# Editing a nanobody against a C39 family peptidase

The target is a C39 family peptidase from Eubacteriales.

Target sequence: MEEQESVIAESQHQINSFDIIFQMPELPTGCEITALTMVLNYYGMEADKVEMATKYLPTQELNLYYGSDGRLYGNDLNQYFIGNPTTENGYVCGTGAIVTAANAYLQDQGSDLTAVDYTGADVDTLYEIVSQDIPVVVWVTISMTDRGETEGWYTRSGEYVDWSTYDHGAVLIGYTQDTVTIADPISGKMEYSREDFERVFASRGNQCVFLQS

Starting nanobody, with both chains numbered sequentially: QVQLVESGGGSVQAGGSLRLSCVASGDTSSIFQMGWFRQAPGKEREGVAALVRRDGKPYYADSVKGRFTVSLDNAKNTVYLQMNSLKPEDTALYYCAALALYDGLLGPLVPLYYWGQGTQVTVSA

Backbone model:
């Protein structure tokens, strides 16, 4: 991918013909897998959000417990969706779960596409990718609101799981100098300030996934 | 349960103005965001403007930016849409919408939209 070559090309860009899929009512906590489903269908697939959530999305139970050190322990949120996205008893997932779901589905379809976990990308890199008509699954918050503080837990390896009740997944499909365009599993196609998006994206650790061949 | 009642629609000549209002009643404490969507014949419903209750921050579709202003009176649970410099392409059925966020059992907030019945806006050339 030659992202530096397109730095000069566009101060704004909009991906056209991007169809919206809403997570409700079937996936009350399934924003990330719904966002992935939209991206799959942009590339000509006929993916179903419920099938993606139940057959392809790797899931685990929360399994909270107190260790002998007095800390609260539980499963990591990155590689698995914790809980059940078809119910209100779900948490979130990170990029690992989405990459797993995407690649399993794409393999079953015989597609040349693969999922790329590009976590750590700066926002200029995101806009460069979008300028090539590549939609990007992004980890953000509901309506780009600032994250609240929520008590987390530790993994068995000692890493702290940080999450917020406002955490959300959506698809970046356009940008201008002042705004971004988001295909949102909750609200549909929406525009938000570029400043708000960038702050929220950073607060989620610059997590993003896109598909390429 | 939230109920939404719109008012203020009507017919106007291009370049004119209209003001829509929408009153929310019922379980309004869960409302996170109020706003406006529209649907023209043969087109999909699209977001027009919304305002997040928590921080007062407005959002606009690019097609109405600079011409429409959304505002919210939290004490009255009423959202307004001031529509200026109206164009024939603004002709549509305008829906008030409220996004409520409910506590899930363990995880993120569970979203639910409530919709009004819509109010017609017609802009003549």
């Amino acid at each position: 991918m030659e992202e530096q070559e397109s730095v000069i090309a566009e101060s704004q860009h909009q991906i056209n013909s991007f169809d919206i899929i809403f997570q409700m009512p079937e996936l009350p906590t399934g924003c990330e897998i719904t966002a992935l489903t939209m991206v799959l269908n942009y590339y000509g697939m006929e993916a179903d959000k419920v099938e993606m959530a139940t057959k392809y999305l790797p899931t685990q139970e929360l399994n909270l417990y107190y260790g002998s050190d007095g800390r609260l322990y539980g499963n990591d949120l990155n590689q698995y969706f914790i809980g059940n996205p078809t119910t209100e008893n779900g948490y979130v997932c990170g990029t690992g779960a989405i990459v797993t779901a995407a690649n399993a589905y794409l393999q079953d379809q015989g597609s040349d596409l693969t999922a790329v976990d590009y976590t750590g990308a700066d926002v200029d890199t995101l806009y460069e990718i979008v300028s090539q008509d590549i939609p990007v699954v992004v980890w953000v918050t509901i309506s780009m609101t600032d994250r609240g503080e929520t008590e987390g837990w530790y993994t068995r390896s000692g890493e702290y799981v940080d999450w917020s009740t406002y955490d959300h997944g959506a698809v970046l499909i356009g940008y201008t100098q002042d705004t971004v365009t988001i295909a949102d599993p909750i609200s549909g196609k929406m525009e938000y300030s570029r400043e708000d998006f960038e702050r929220v994206f950073a607060s989620r650790g610059n997590q993003c996934v896109f598909l390429q061949s | 349960q939230v109920q939404l009642v719109e008012s203020g629609g009507g017919s106007v000549q291009a370049g004119g103005s209209l003001r829509l209002s929408c009153v929310a009643s019922g379980d309004t404490s869960s409302i996170f965001q109020m706003g406006w969507f529209r649907q023209a014949p043969g087109k999909e419903r699209e977001g027009v403007a919304a305002l997040v209750r928590r921080d007062g921050k407005p959002y606009y579709a690019d097609s109405v930016k600079g011409r429409f202003t959304v505002s919210l009176d939290n004490a009255k649970n009423t959202v307004y849409l001031q529509m200026n410099s109206l164009k024939p392409e603004d002709t549509a059925l305008y829906y008030c919408a409220a996004l409520a966020l409910y506590d899930g059992l363990l995880g993120p907030l569970v979203p639910l939209y409530y919709w009004g019945q819509g109010t017609q806006v017609t802009v003549s050339a």

Every structure and binding effect here is a computed estimate, not a measurement.

## Gln33Arg + Leu106Gly + Tyr113Ile

Is Gln33Arg + Leu106Gly + Tyr113Ile a gain-of-affinity mutant?

Prediction: Yes, affinity improves. In the binder's CDR1 loop, Gln33 hydrogen-bonds only to target Ser143. The longer arginine also bonds to target Ser187 and Tyr192 and lies against Met190. In CDR3, Gly106 keeps a backbone bond to target Tyr91 without leucine's packing, while Ile113 touches target Ser187 but gives up tyrosine's hydrogen bond. Framework Glu44 gains a salt bridge to target Lys189. Arginine's reach plausibly helps, though the edits are not separated. This mutant becomes the template, the design on which further edits are made.

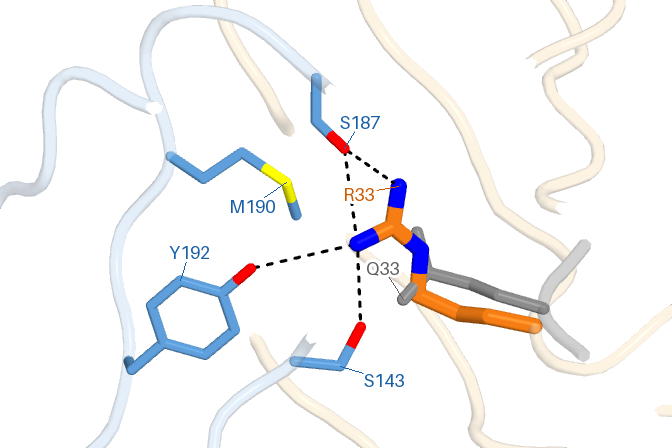
Gln33Arg with target Ser143, Ser187, Met190 and Tyr192, showing the old side chain in gray, the new in orange and target residues in blue. The close-ups each come from a single predicted structure, whose polar contacts are dashed; a bond that most other predictions lack is treated as absent in the text.

## Gly107Leu + Ile113Ser

Does Gly107Leu + Ile113Ser bring about stronger binding than the template's?

Prediction: No, binding weakens sharply. In CDR3, Gly107 only grazes the target, and leucine adds packing against target Tyr91. Ser113, however, loses isoleucine's contact with target Ser187, and binder Arg33 lets go of target Met190 and Tyr192. Either edit may shift the loop enough to disturb the wider interface.

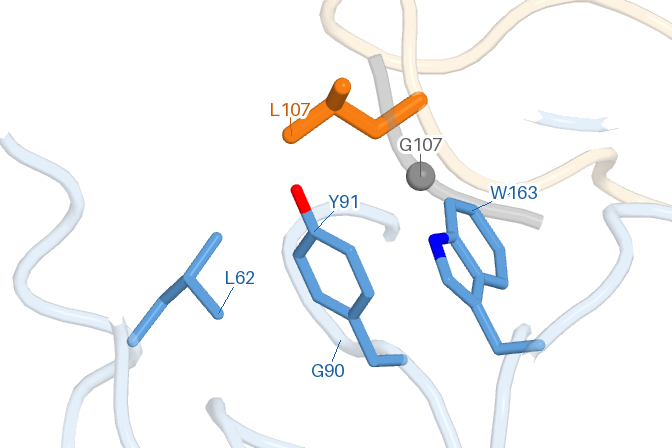
Gly107Leu beside target Gly90, Tyr91 and Trp163.

## Arg54Tyr + Tyr59Glu

What is the binding outcome of Arg54Tyr + Tyr59Glu?

Prediction: A large reduction. In CDR2, Arg54 hydrogen-bonds to target Thr145 and Tyr166, whereas tyrosine finds no lasting partner. Glu59 still touches target Tyr192, but trades a bond to the Ser143 backbone for one to the Ser193 backbone. It also brings negative charge near target Asp196, which probably repels it.

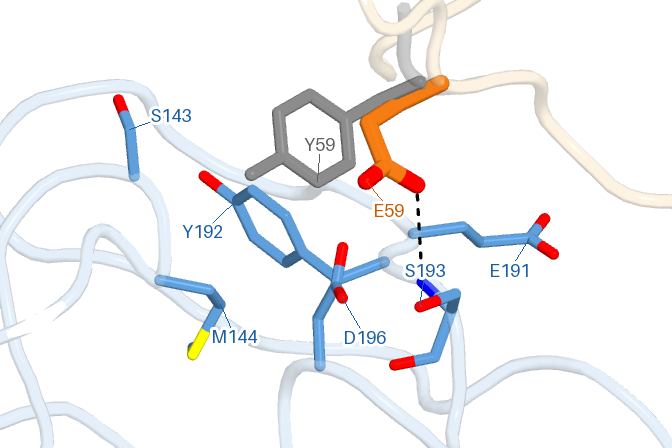
Tyr59Glu among target Ser143, Tyr192, Ser193 and Asp196.

## Arg33Lys + Leu101Gly

Could Arg33Lys + Leu101Gly weaken the interaction with the target?

Prediction: Yes, it likely weakens it greatly. The mutant cannot be placed reliably, so its contacts are unknown. Lysine keeps arginine's charge but lacks its branched array of hydrogen-bond donors, and glycine removes the CDR3 side chain resting on target Ile142 and Tyr166. Either loss could matter.

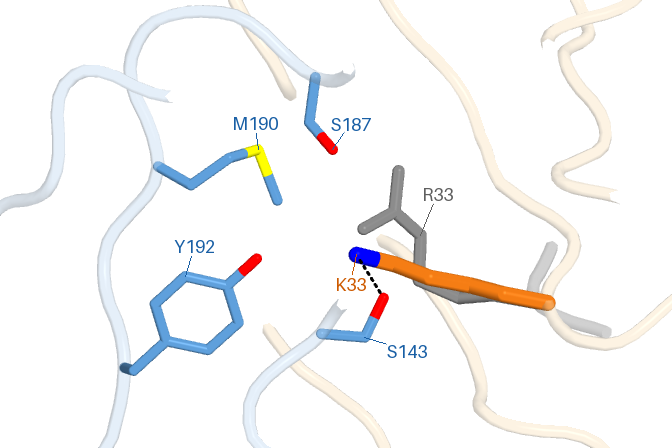
Arg33Lys with target Ser143, Ser187, Met190 and Tyr192.

## Gly104Tyr + Pro108Trp

How would Gly104Tyr + Pro108Trp change the binder's engagement with the target?

Prediction: It weakens engagement markedly. Both CDR3 rings add contact: Tyr104 meets target Glu88, and Trp108 covers target Gly90 and Val92 as well as proline's partners, Tyr91 and Trp163. Yet binder Arg33 loses target Met190 and Tyr192, and the salt bridge to target Lys189 breaks. The bulk may be accommodated at the expense of contacts elsewhere.

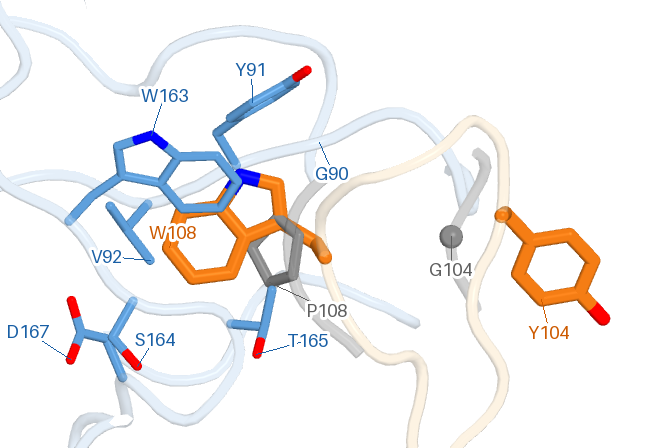
Gly104Tyr + Pro108Trp with target Gly90, Tyr91, Val92 and Trp163.

## Phe32Met + Arg33Ser + Leu109Phe

Will the target be bound less tightly after Phe32Met + Arg33Ser + Leu109Phe?

Prediction: Yes, far less tightly. Met32 in CDR1 and Phe109 in CDR3 keep their predecessors' partners, including the backbone pairing of residue 109 with target Thr165. Ser33 merely brushes target Ser143 and is too short to replace arginine's network. That loss is the likeliest cause, although the other edits may contribute.

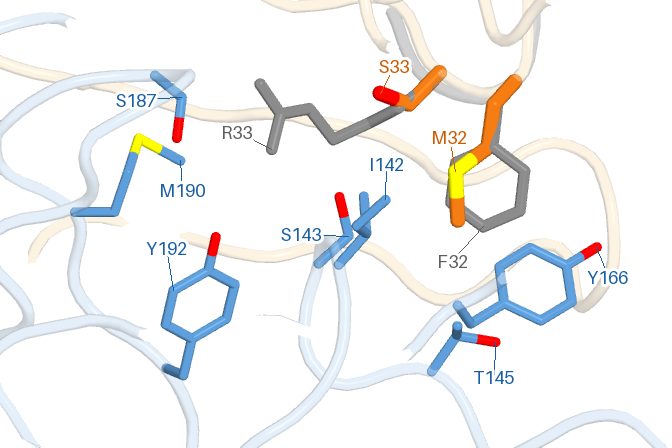
Phe32Met + Arg33Ser with target Ile142, Ser143, Tyr166 and Ser187.

## Gly104Leu + Val110Leu

Does Gly104Leu + Val110Leu give a gain in affinity?

Prediction: Yes, affinity improves. Where Gly104 hardly reaches the target, leucine rests against target Glu88. Leu110 keeps valine's contact with that glutamate and extends to target Pro28. These CDR3 edits seem to add modest nonpolar packing without costing contacts elsewhere, and both enter the template.

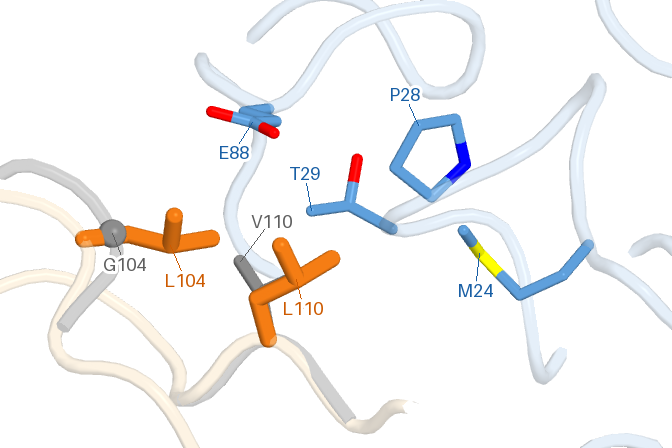
Gly104Leu + Val110Leu near target Met24, Pro28 and Glu88.

## Leu99Ile + Leu101Val

Does Leu99Ile + Leu101Val bind more strongly than the template?

Prediction: No, binding is much weaker. No dependable bound arrangement emerges. In the template's CDR3, Leu99 only skims the target, while Leu101 lies against target Ile142 and Tyr166. Both replacements branch closer to the backbone and valine is shorter, so these conservative-looking edits may alter the loop's shape or reach.

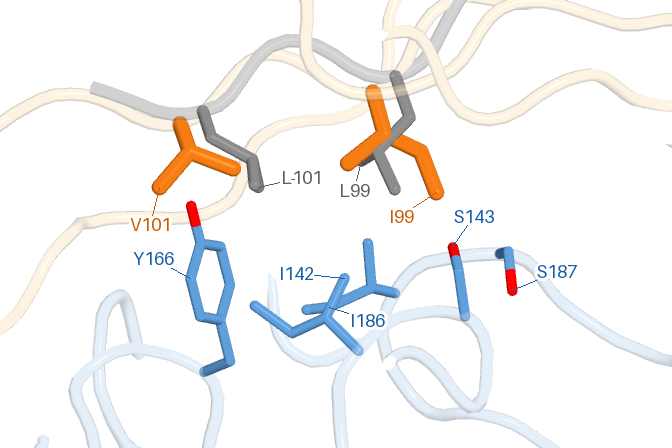
Leu99Ile + Leu101Val with target Ile142, Tyr166 and Ile186.

## Arg54Lys + Lys57Gln

What happens to binding with Arg54Lys + Lys57Gln?

Prediction: A steep reduction. Neither new CDR2 residue holds a stable contact. Lys54 drops arginine's hydrogen bonds to target Thr145 and Tyr166, suggesting that charge alone cannot maintain them. Neutral Gln57 forfeits the salt bridge to target Asp196, and removing a positive charge near target Arg199 apparently does not compensate.

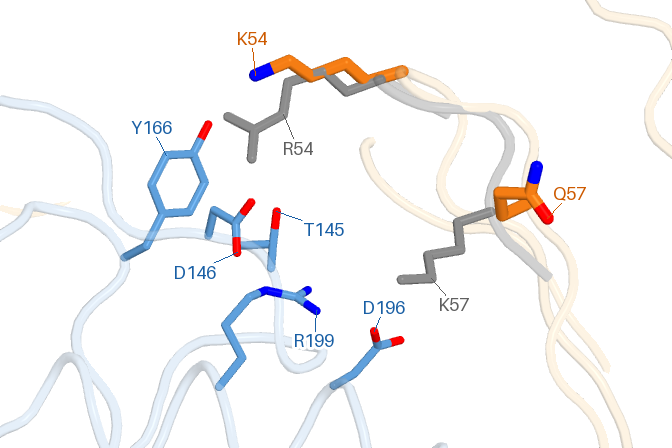
Arg54Lys + Lys57Gln with target Thr145, Tyr166, Asp196 and Arg199.

## Leu101Phe + Leu104Gln

Could Leu101Phe + Leu104Gln weaken the interaction?

Prediction: Yes, it likely weakens it considerably. Phe101 touches target Ile142 and Tyr166 as leucine does, and Gln104 stays against target Glu88 while adding a hydrogen bond to its backbone. Elsewhere, packing on target Gly90 and Thr176 disappears, but the contacts do not really explain so large a drop.

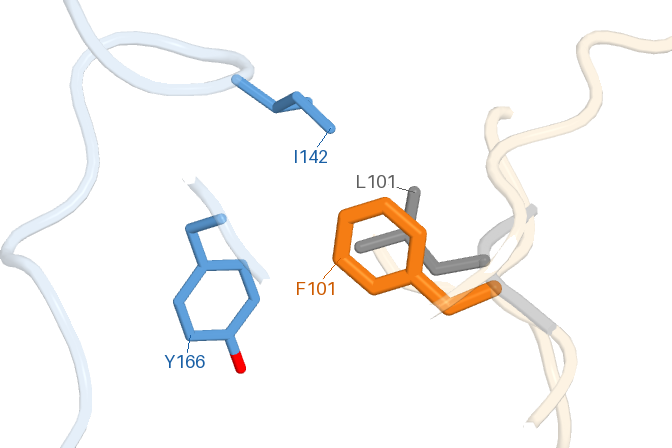
Leu101Phe beside target Ile142 and Tyr166.

## Arg33Glu + Leu104Gly + Leu110Val

How would Arg33Glu + Leu104Gly + Leu110Val change engagement?

Prediction: It weakens engagement. Glu33 keeps the hydrogen bond to target Ser143 but none of arginine's other contacts. The CDR3 edits undo an earlier gain, giving up residue 104's packing on target Glu88 and residue 110's reach to target Pro28. The cost therefore cannot be assigned to the charge reversal alone.

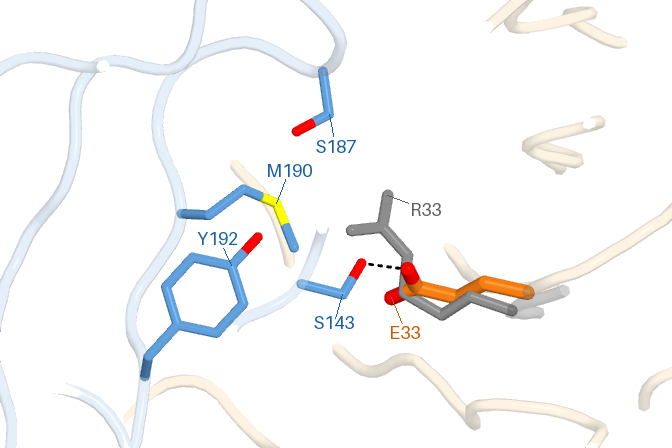
Arg33Glu with target Ser143, Ser187, Met190 and Tyr192.

## Phe32Gln + Tyr59Gly + Leu101Gly

Will the target be held less tightly after Phe32Gln + Tyr59Gly + Leu101Gly?

Prediction: Yes, much less tightly. The mutant has no trustworthy placement, so only the old contacts offer clues. Binder Phe32 covers target Thr145 and Tyr166, Leu101 meets target Ile142 and Tyr166, and Tyr59 lies on target Tyr192 while bonding to Ser143 and Asp196. Stripping packing from every CDR at once probably leaves too little support.

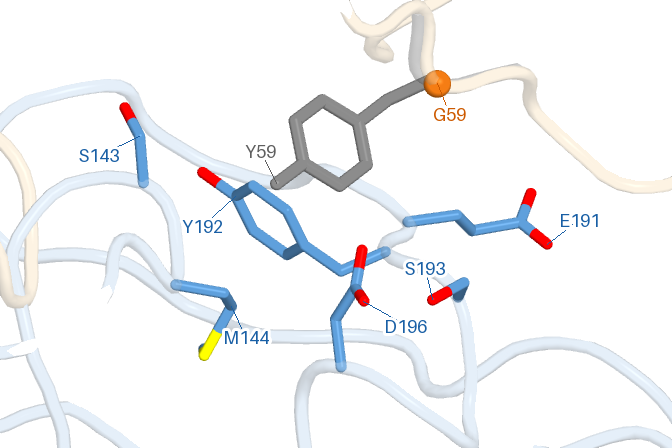
Tyr59Gly, laid onto the template's pose, with target Ser143, Tyr192 and Asp196.

## Lys57Tyr + Leu104Arg + Leu110His

Is Lys57Tyr + Leu104Arg + Leu110His a gain-of-affinity mutant?

Prediction: No, it reduces affinity substantially. Tyr57 replaces the salt bridge to target Asp196 with a hydrogen bond, and binder Tyr59 loses its own bond to that aspartate. Arg104 and His110 both bond to the backbone of target Glu88, but histidine misses target Pro28. New hydrogen bonds on an exposed loop compete with water, so they may not repay the lost charge pairing and packing.

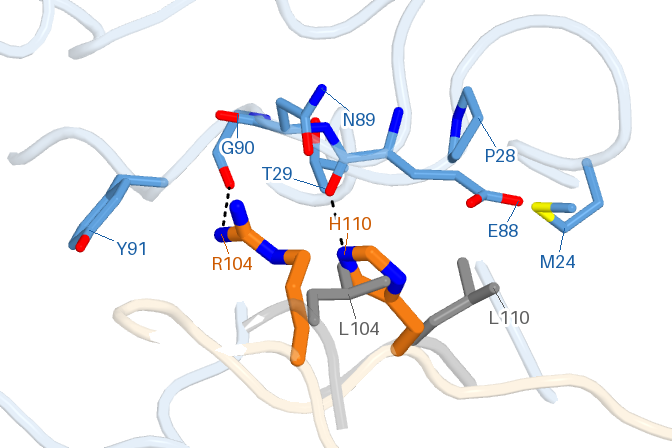
Leu104Arg + Leu110His with target Pro28, Glu88, Asn89 and Gly90.

## Gly106Tyr + Pro111Ala

Does Gly106Tyr + Pro111Ala bring about stronger binding than the template's?

Prediction: Yes, stronger binding results. Gly106 makes only glancing contact in this template, whereas tyrosine settles against target Tyr91. Ala111 preserves proline's contact with target Ile186, and binder Pro108 shifts from target Gly90 and Trp163 to Val92 and Thr165. Aromatic packing, a less constrained CDR3 or both could account for the gain. Both edits join the template.

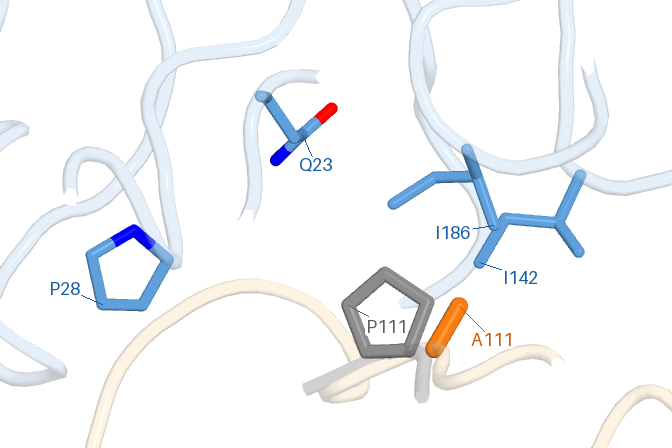
Pro111Ala with target Gln23, Pro28, Ile142 and Ile186.

## Tyr59Trp + Gly107Thr + Leu110Asn

What is the binding outcome of Tyr59Trp + Gly107Thr + Leu110Asn?

Prediction: A large reduction. The bound geometry is too uncertain to read. Trp59 is bulkier than tyrosine and lacks the hydroxyl suited to target Ser143 and Asp196. Thr107 restricts a flexible CDR3 position, and Asn110 puts a polar group where leucine meets target Pro28. Any of these might be responsible.

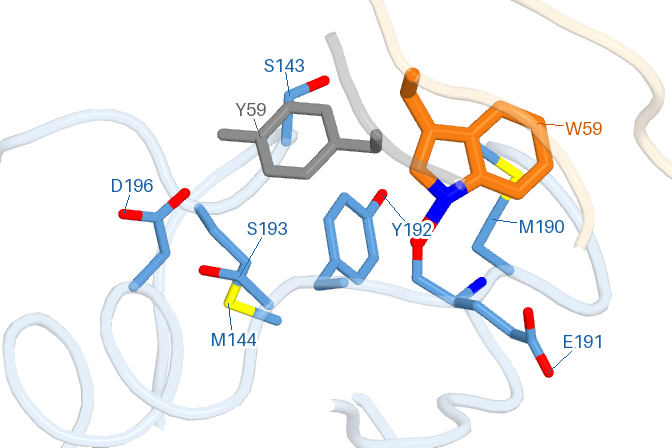
Tyr59Trp among target Ser143, Met190, Tyr192 and Asp196.

## Arg33Glu + Tyr106Gly

Could Arg33Glu + Tyr106Gly weaken the interaction with the target?

Prediction: Yes, it likely weakens it. Glu33 again holds only target Ser143, leaving Ser187, Met190 and Tyr192 without arginine's contacts. Gly106 exchanges ring packing on target Tyr91 for a backbone hydrogen bond. Both edits remove side-chain contact, and they may share the cost.

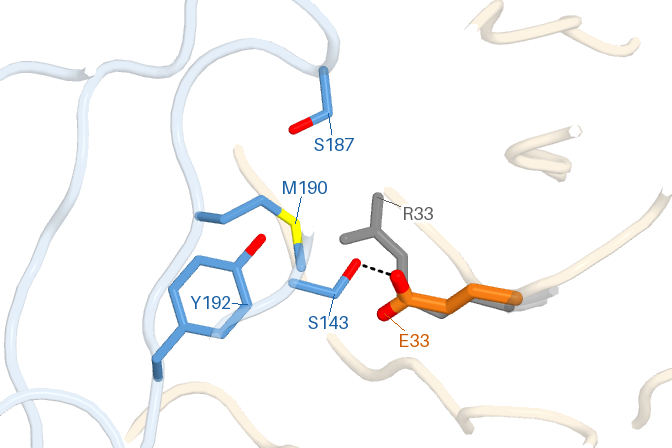
Arg33Glu beside target Ser143, Ser187, Met190 and Tyr192.

## Ser30Asn + Arg33Phe

How would Ser30Asn + Arg33Phe change the binder's engagement?

Prediction: It weakens engagement. CDR1 position 30 has no persistent target contact with either side chain. Phe33 lies against target Ser143 and Met190, but its ring cannot supply arginine's hydrogen bonds. This suggests that filling the site is not enough, and that its polar groups need partners.

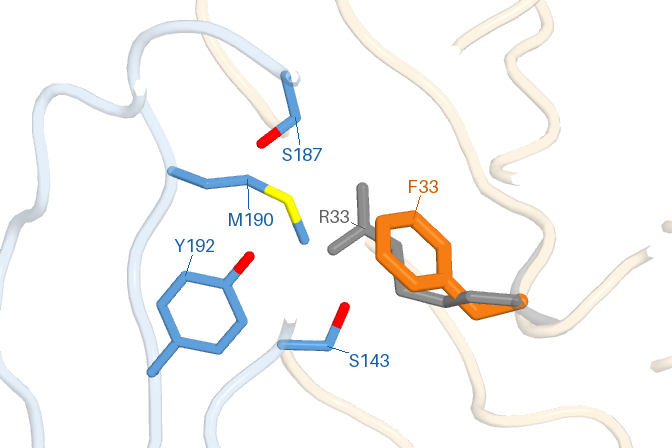
Arg33Phe with target Ser143, Ser187, Met190 and Tyr192.

## The resulting design

The best design overall is the template left by Gly106Tyr + Pro111Ala. Relative to the start it carries Gln33Arg + Gly104Leu + Leu106Tyr + Val110Leu + Pro111Ala + Tyr113Ile. It is predicted to bind far better, and its interface is modelled with confidence.

Final sequence: QVQLVESGGGSVQAGGSLRLSCVASGDTSSIFRMGWFRQAPGKEREGVAALVRRDGKPYYADSVKGRFTVSLDNAKNTVYLQMNSLKPEDTALYYCAALALYDLLYGPLLALIYWGQGTQVTVSA

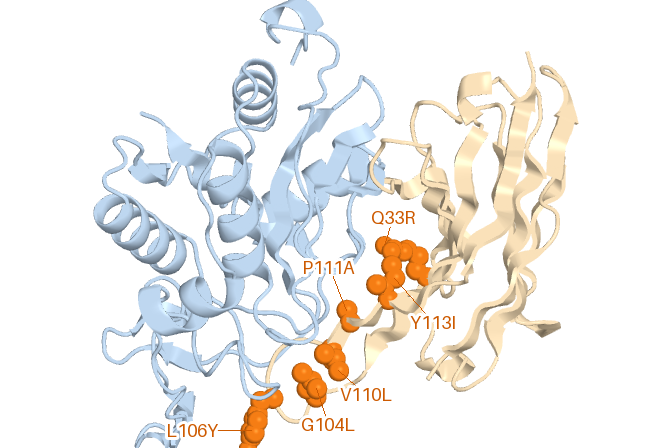
The whole final complex, with the target pale blue, the binder pale orange and side chains that differ from the start as orange spheres.

## What this target wants from a binder

Because every mutant combines edits, preferences at single positions are inferences. In CDR1, the predictions favor arginine at 33, long enough to hydrogen-bond with target Ser143, Ser187 and Tyr192 while lying on Met190. Every mutant replacing it fares worse. Beside it, binder Phe32 covers target Thr145 and Tyr166. In CDR2, they favor Arg54 bonding to target Tyr166, Lys57 pairing with target Asp196, and Tyr59 combining hydrogen bonds with packing on target Tyr192.

In CDR3, they favor mostly nonpolar side chains of fitting size: leucines at 101, 104 and 110 against target Ile142, Glu88 and Pro28 respectively, Tyr106 against target Tyr91, Ala111 against target Ile186, and Ile113 against target Ser187. The best design also keeps Leu109's backbone pairing with target Thr165 and framework Glu44's salt bridge to target Lys189.

The predictions disfavor mutants that replace binder Leu101, enlarge Gly107 or Pro108, put polar side chains at 104 or 110, or bring negative charge near target Asp196. Added contacts appear to help only when the CDR1 and CDR2 network stays intact.